Mutating a minibinder against a DUF6292 protein

The target is a DUF6292 domain-containing protein from Amycolatopsis.

Target sequence: MDIDDSTPQWRRLCHYVSEVAVAVGVGPEACCCSPDTRANAYIAVEHRIPRYAERDVALLWDEENGWAVAVETGCGEDLLVLHYLDGEITPAPDVVADFLDSVVLSTPAATPHPIG

Starting binder: GSLSEEEMKREIIKQIENAIKFIRRRELAIIARFFRKGKELKKLAEKYPVLYEAVMVVLNELWKFKRDMRGYSDEDFDEFIEFLEGVKERLKQ

Predicted complex (target, then binder):
């Protein structure tokens, strides 16, 4: 994507990413768009994934793959992508929020005690 | 939880080193996570004036960096990295 700093397309992308940030419960300081050769974005969410309880969670976006949920691998290492959101590259913000919630629910911690 | 002054210093330095690593690799969107971590460290460092000032200065410059980075040349990135290295070195004294 050829993005000029002043183009309406870039401003719309940044606005969209900020709307997703709001939908997942964080402010504009927690999200960032990158003007790399392929547009991408990062949202630092407050959610925790029980299987990875000590790791920070992120939503990643790029123009080729759309949204993904990832966790930090620790100590400033790279990210581990857990799941990609299938479908549209830029779905409605609530769809992304629901996706994040579903990943949290589908990766539970240790097996719960038997009911008995 | 509360960190000792030395634990706080080590954590601040670690976050600065991580930020430098990602900036050198031009992985710039991830900078957003350092605002979250920096806000937390600022609150915890309130009782240690030198550390508090360092976190405040880094967060202010990181905000300007996030705002302006689309127009940065390689020299601009190098200057920001030098700023971060300077804060880190001051903390290590």
């Amino acid at each position: 994507m050829d993005i000029d700093d002043s183009t309406p397309q870039w401003r719309r992308l940044c606005h969209y990413v900020s709307e997703v940030a709001v939908a997942v419960g964080v402010g504009p300081e927690a999200c960032c768009c990158s003007p790399d050769t392929r547009a991408n974005a990062y949202i630092a969410v407050e959610h925790r994934i029980p299987r990875y309880a000590e790791r920070d969670v992120a939503l990643l976006w790029d123009e080729e793959n759309g949204w993904a949920v990832a966790v930090e691998t620790g100590c400033g290492e790279d990210l581990l992508v857990l799941h990609y959101l299938d479908g549209e590259i830029t779905p409605a913000p609530d769809v992304v929020a629901d996706f994040l919630d579903s990943v949290v629910l589908s990766t539970p911690a240790a097996t719960p005690h038997p009911i008995g | 939880g509360s960190l000792s002054e030395e634990e706080m210093k080590r954590e601040i330095i670690k976050q600065i080193e991580n930020a430098i690593k990602f900036i050198r690799r031009r992985e710039l969107a991830i900078i957003a996570r350092f605002f979250r971590k920096g806000k937390e460290l600022k609150k915890l460092a309130e009782k240690y004036p030198v550390l508090y000032e360092a976190v405040m200065v880094v967060l202010n410059e990181l905000w300007k960096f996030k705002r302006d980075m689309r127009g940065y040349s390689d020299e601009d990135f190098d200057e920001f990295i030098e700023f971060l290295e300077g804060v880190k070195e001051r903390l290590k004294q």

Nothing here was measured: every structure and every effect on binding is a computed prediction.

1. The first candidate put glycine in place of the binder's Phe35, a helix 2 residue resting on target Glu29. Predicted affinity fell sharply, and no reliable bound arrangement emerged. Glycine removes the ring and tends to destabilize helices, and either could have been responsible.

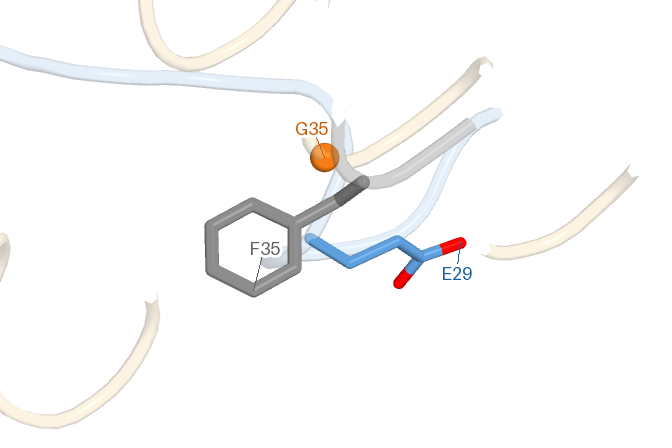
Glycine in place of Phe35 near target Glu29, with the old side chain gray, the new residue orange and the target blue. Only one of the repeated predictions is pictured each time, with dashes for its possible hydrogen bonds; the description keeps to bonds found in a majority of the models.

2. Next came valine in place of Ile31, in helix 2, which had no consistent contact with the target. Predicted binding was much weaker, and the binder could not be placed with confidence. The contacts offer no explanation.

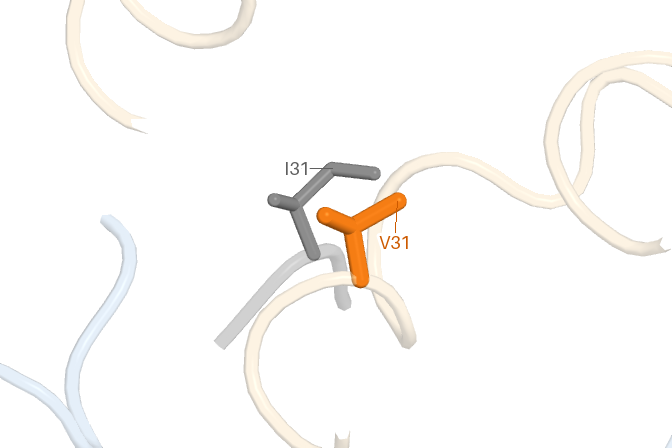
Valine in place of Ile31, with no target residue near enough to draw.

3. This candidate had methionine in place of Ile30 (helix 2, against target Tyr42) and histidine in place of Arg70 (helix 3, against target Trp10 and Pro35). Predicted affinity rose, making it the incumbent. His70 kept the same partners, while Met30 also reached target Leu79. The longer hydrophobic side chain may have filled that space better, though neither mutation was tested alone.

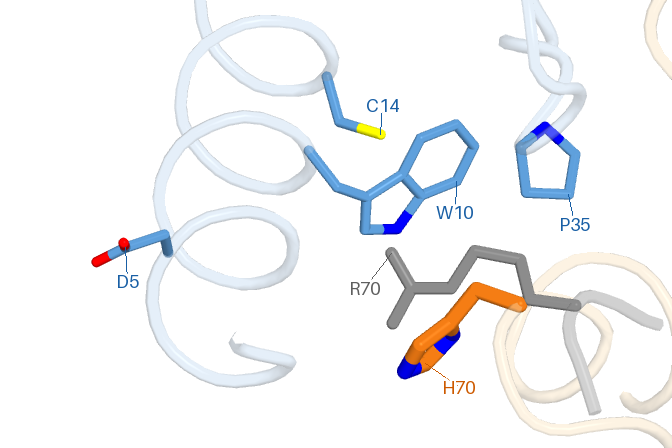
Histidine in place of Arg70, with target Asp5, Trp10, Cys14 and Pro35.

4. Helix 2 received lysine in place of Ala29, which touched target Ala41, and serine in place of Arg36. That arginine had salt bridges to target Asp56 and Glu72 and hydrogen bonds to the backbone of target Val45 and Val57. The result was a large fall in predicted affinity. The binder shifted, Lys29 lay against target Asn40, Ala41 and Tyr42, and Ser36 only grazed target Ala44. Both crowding and the lost polar network probably contributed.

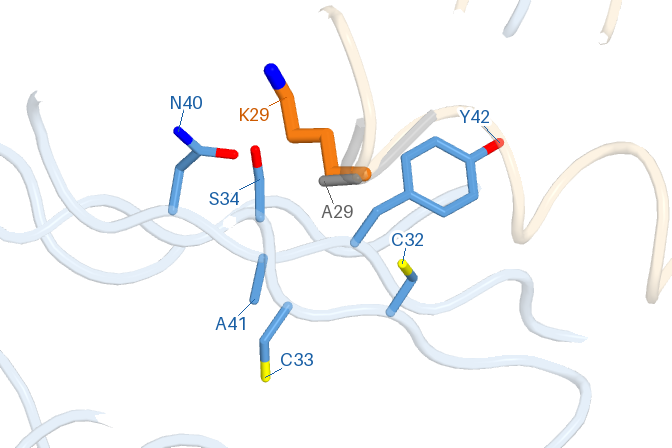
Lysine in place of Ala29, near target Asn40, Ala41 and Tyr42.

5. Here the mutations were isoleucine in place of Asn18 (helix 1, brushing target Gly76) and arginine in place of Met30 (against target Tyr42 and Leu79). Predicted binding was much stronger, and this became the incumbent. Ile18 settled on target Cys75. Arg30 retained methionine's contacts, adding a salt bridge to target Glu72 and a hydrogen bond to the target's Glu77 backbone. A long side chain with a positive tip plausibly suits this hydrophobic patch edged with acids, but the credit belongs to the pair.

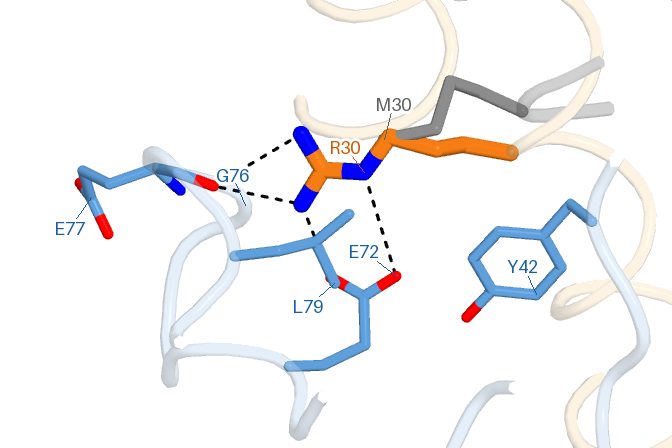
Arginine in place of Met30, with target Tyr42, Glu72, Glu77 and Leu79.

6. With serine in place of Ala32, a helix 2 residue lying against target Cys31, predicted affinity dropped steeply. Ser32 did touch target Ala30 and hydrogen-bond to the backbone of target Cys31 and Cys32. Those bonds may not have repaid the cost of taking a hydroxyl out of water.

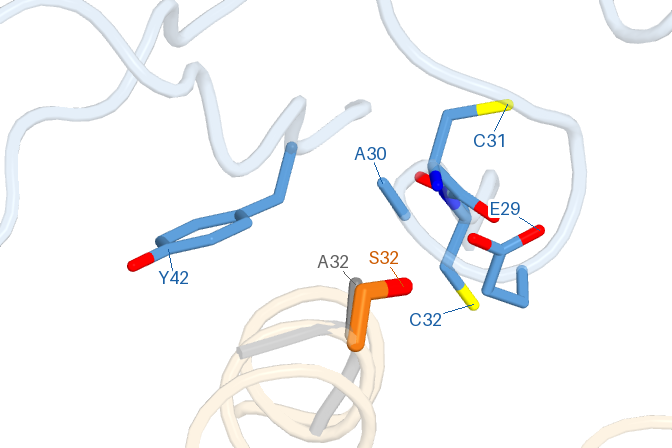
Serine in place of Ala32, near target Ala30, Cys31 and Cys32.

7. This candidate combined glutamine in place of Arg33 with methionine in place of His70. Arg33, in helix 2, had lain on target Tyr42 and Glu72 and formed a salt bridge with target Asp56, while His70 touched target Asp5, Trp10 and Pro35. Predicted binding was essentially unchanged, so the incumbent stayed. Gln33 kept the packing and hydrogen-bonded to target Glu72 and the Gly76 backbone, perhaps making up for the salt bridge. Met70 still touched target Trp10 and Pro35.

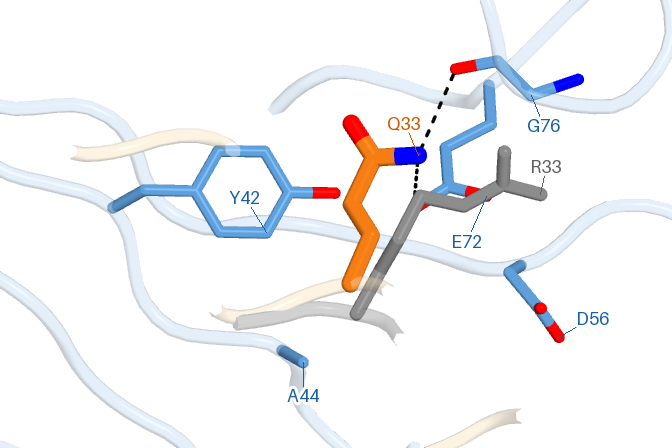
Glutamine in place of Arg33, with target Tyr42, Asp56, Glu72 and Gly76.

8. Glutamate went in place of Arg30, which had contacted target Tyr42, Leu79, Glu72 and Glu77. Predicted affinity fell heavily, with no trustworthy model of the complex. An acid here would face the target's glutamates, so repulsion is a likely cause.

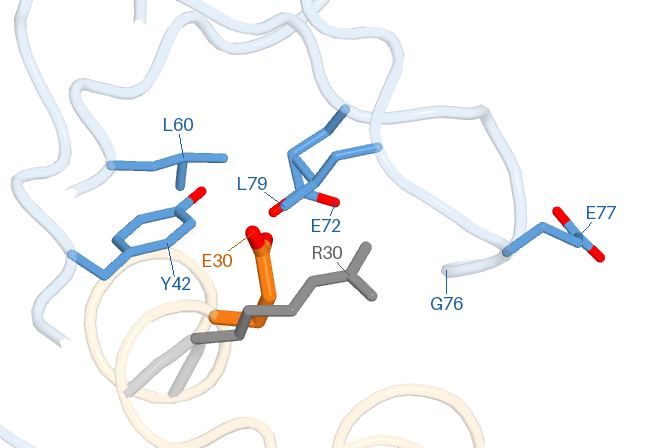
Glutamate in place of Arg30, overlaid on the earlier design's pose near target Tyr42, Glu72, Glu77 and Leu79.

9. The next pair was valine in place of Ala32, against target Cys31, and lysine in place of His70, against target Asp5, Trp10 and Pro35. Predicted binding came out far weaker. Val32 pressed on target Ala30, Cys31, Cys32 and Tyr42, and Lys70 lost touch with Asp5. Together with the serine result, this suggests little spare room at binder position 32, although the lysine may share the blame.

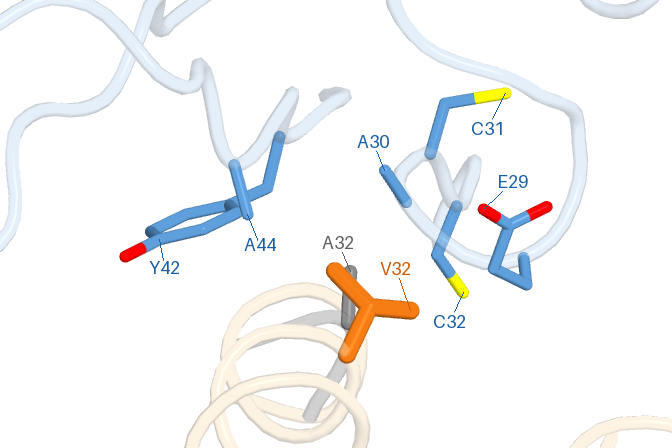
Valine in place of Ala32, among target Ala30, Cys31, Cys32 and Tyr42.

10. Threonine in place of Ala29, which touched target Cys32, Ala41 and Tyr42, came with leucine in place of Ile31, which had no regular target partner. Predicted affinity held about level, and neither was kept. Thr29 lay along target Cys32, Cys33 and Ser34, apparently small enough to fit, while Leu31 made no lasting contact.

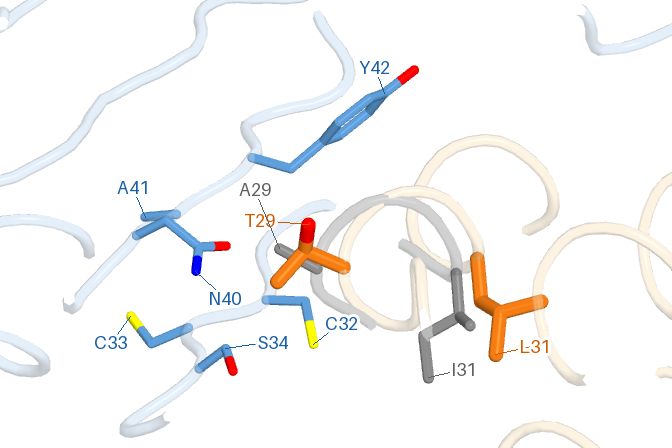
Threonine in place of Ala29 and leucine in place of Ile31, near target Cys32, Cys33 and Ser34.

11. This candidate had arginine in place of Phe35, the ring against target Glu29. Predicted binding was weaker. Arg35 still leaned on that glutamate but formed no salt bridge. A flat, rigid ring may serve better here than a complementary charge.

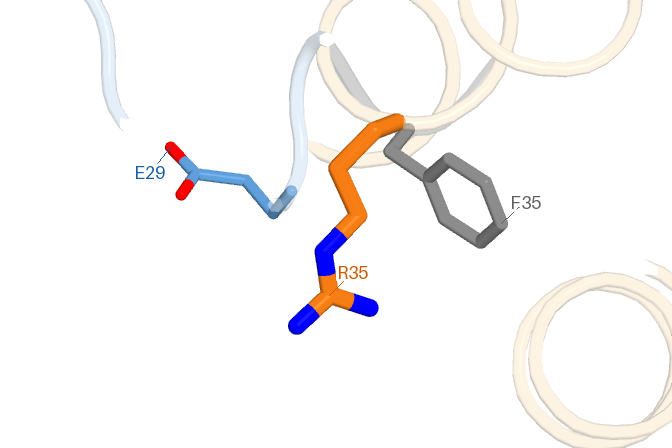
Arginine in place of Phe35, beside target Glu29.

12. Glutamine was tried in place of Ala29, next to target Cys32, Ala41 and Tyr42. The fall in predicted affinity was large. Gln29 lost touch with Ala41, and binder Lys66 lost its hydrogen bond to the target's Pro28 backbone. A long side chain probably disturbs the seating of helix 2, consistent with the lysine and threonine results.

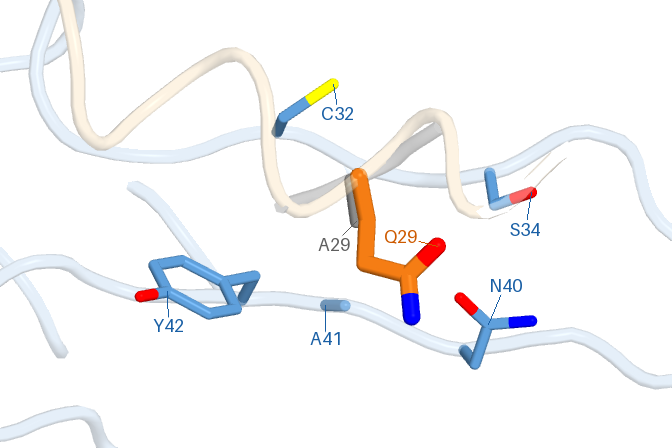
Glutamine in place of Ala29, near target Cys32, Ala41 and Tyr42.

13. Glutamine in place of Arg26, a loop residue skimming target Asp36, accompanied isoleucine in place of Phe35, against target Glu29. Predicted binding was far weaker. Both new residues kept those contacts, so the cause is unclear, though isoleucine may be a poor substitute for the ring.

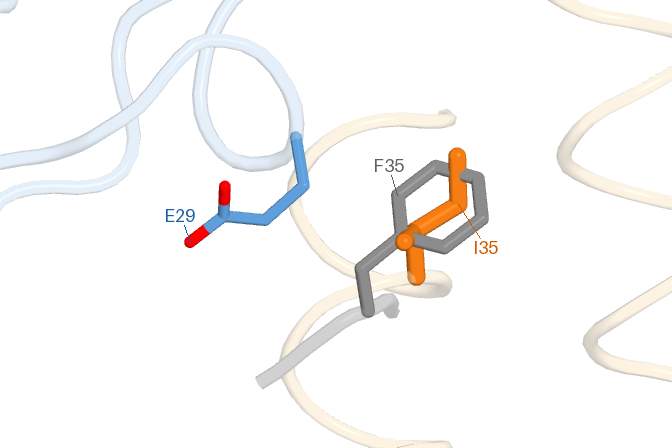
Isoleucine in place of Phe35, beside target Glu29.

14. Methionine in place of Ile18, on target Cys75, was paired with glutamate in place of Phe35, on target Glu29. Predicted affinity again fell a long way. Met18 touched target Cys75 and Gly76, Glu35 sat against target Glu29, and binder Trp63 lost contact with that residue. Losing the ring and bringing acids together are plausible causes, but the methionine cannot be cleared.

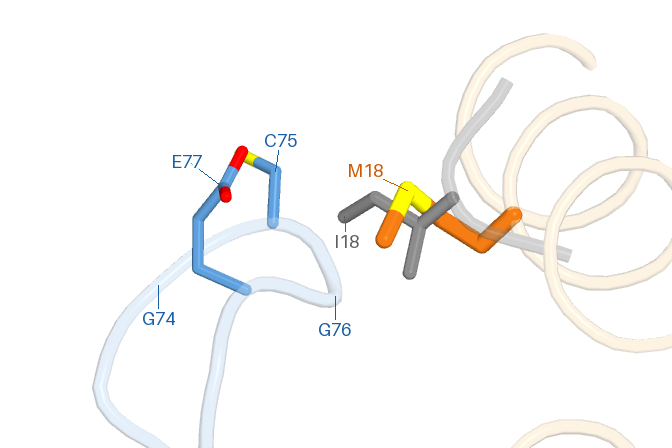
Methionine in place of Ile18, along target Gly74, Cys75, Gly76 and Glu77.

15. This candidate carried valine in place of Phe22 (helix 1, on target Gly76) and glutamine in place of Lys66 (helix 3). The lysine had touched target Cys32 and hydrogen-bonded to the backbone of target Pro28 and Cys31. Predicted binding weakened. Val22 had no dependable contact, and Gln66 kept only the packing on Cys32. Both shorter side chains gave up interactions, so either could account for the loss.

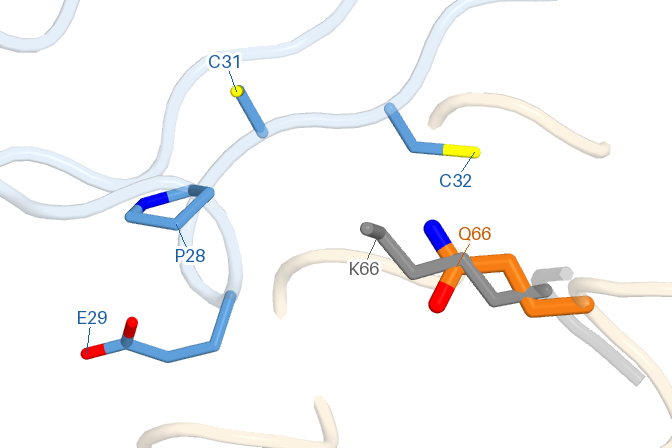
Glutamine in place of Lys66, near target Pro28, Cys31 and Cys32.

16. Valine in place of Ile31, still without a consistent target contact, was now tried on the incumbent. Predicted affinity rose, and the candidate took over. Val31 merely grazed target Cys32, but helix 1's contacts changed: binder Gln15 hydrogen-bonded to the target's Cys75 backbone and Ile18 reached target Glu77, while other bonds to that loop disappeared. The benefit may have been indirect. Since this mutation was so costly in candidate 2, its effect appears to depend on the surrounding sequence.

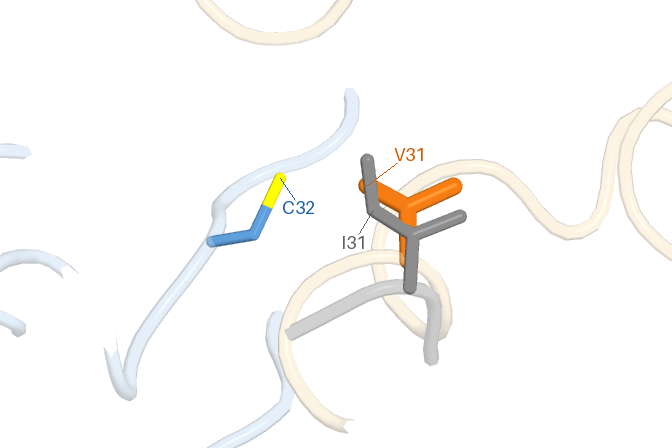
Valine in place of Ile31, near target Cys32.

17. The mutations were histidine in place of Lys21, which formed a salt bridge from helix 1 to target Glu77, and lysine in place of His70, by now without a stable target contact. Much weaker binding was predicted. Lys70 touched target Trp10 and Pro35, but His21 scarcely reached Glu77, and binder Arg25 lost its bridge to it too. The lost charge pairing is a likely cause, although Lys70 also appeared in candidate 9 and was never tested alone.

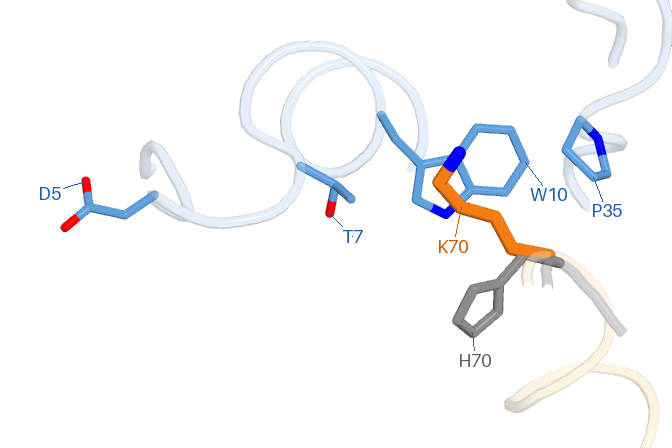
Lysine in place of His70, with target Asp5, Thr7, Trp10 and Pro35.

18. Asparagine went in place of Arg36, which had bridged target Asp56 and Glu72 and hydrogen-bonded to the backbone of target Val45 and Val57. Predicted affinity fell. Asn36 reached only target Ala44, packing against it and bonding to its backbone. Like serine, it presumably lacked the length and charge to sustain arginine's network.

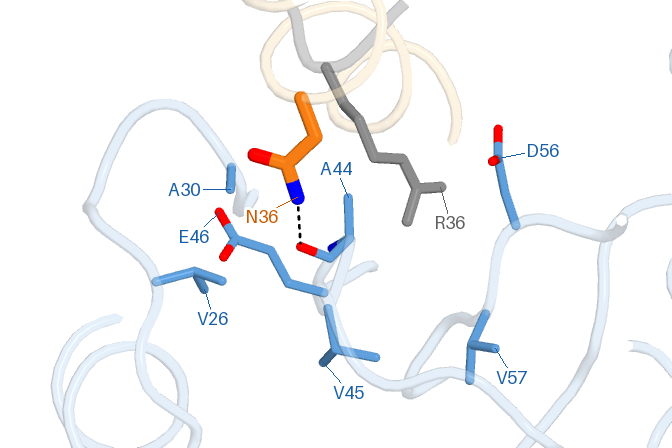
Asparagine in place of Arg36, near target Ala44, Val45, Asp56 and Val57.

Candidate 16 was the best design, carrying Ile18, Arg30, Val31 and His70. Its interface was modelled with confidence, and its predicted binding was much stronger than the starting binder's.

Final binder: GSLSEEEMKREIIKQIEIAIKFIRRRELARVARFFRKGKELKKLAEKYPVLYEAVMVVLNELWKFKRDMHGYSDEDFDEFIEFLEGVKERLKQ

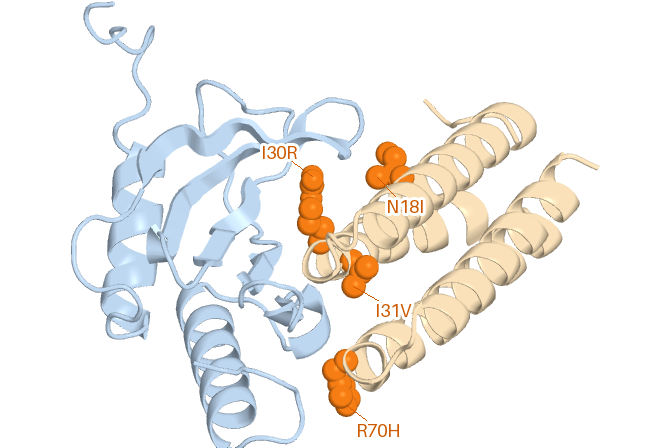
The final complex, with the target pale blue, the binder pale orange and side chains that differ from the start as orange spheres.

The predictions favor long, positive side chains facing this target's acidic patch. Binder Arg30 lies on target Tyr42 and Leu79 and bonds to the Gly76 and Glu77 backbone, while binder Arg36 bridges target Asp56 and Glu72. Binder position 33 seems more forgiving, accepting arginine or glutamine. Where helix 2 meets the target's strands, small residues are preferred: alanine at 32, and alanine or perhaps threonine at 29. Phenylalanine was the best option tried at binder position 35, against target Glu29.

On either side, the models favor hydrophobic Ile18 and Phe22 with positive Lys21 and Arg25 along the target's Cys75 to Glu77 stretch, and Lys66 at the backbone of target Pro28 and Cys31, though none of these was tested alone. They argue against an acid at binder position 30, a short residue at 36, long side chains at 29, enlarging Ala32 or replacing Phe35. Valine at 31 is favored only in the later sequence, so it should be rechecked in any new background.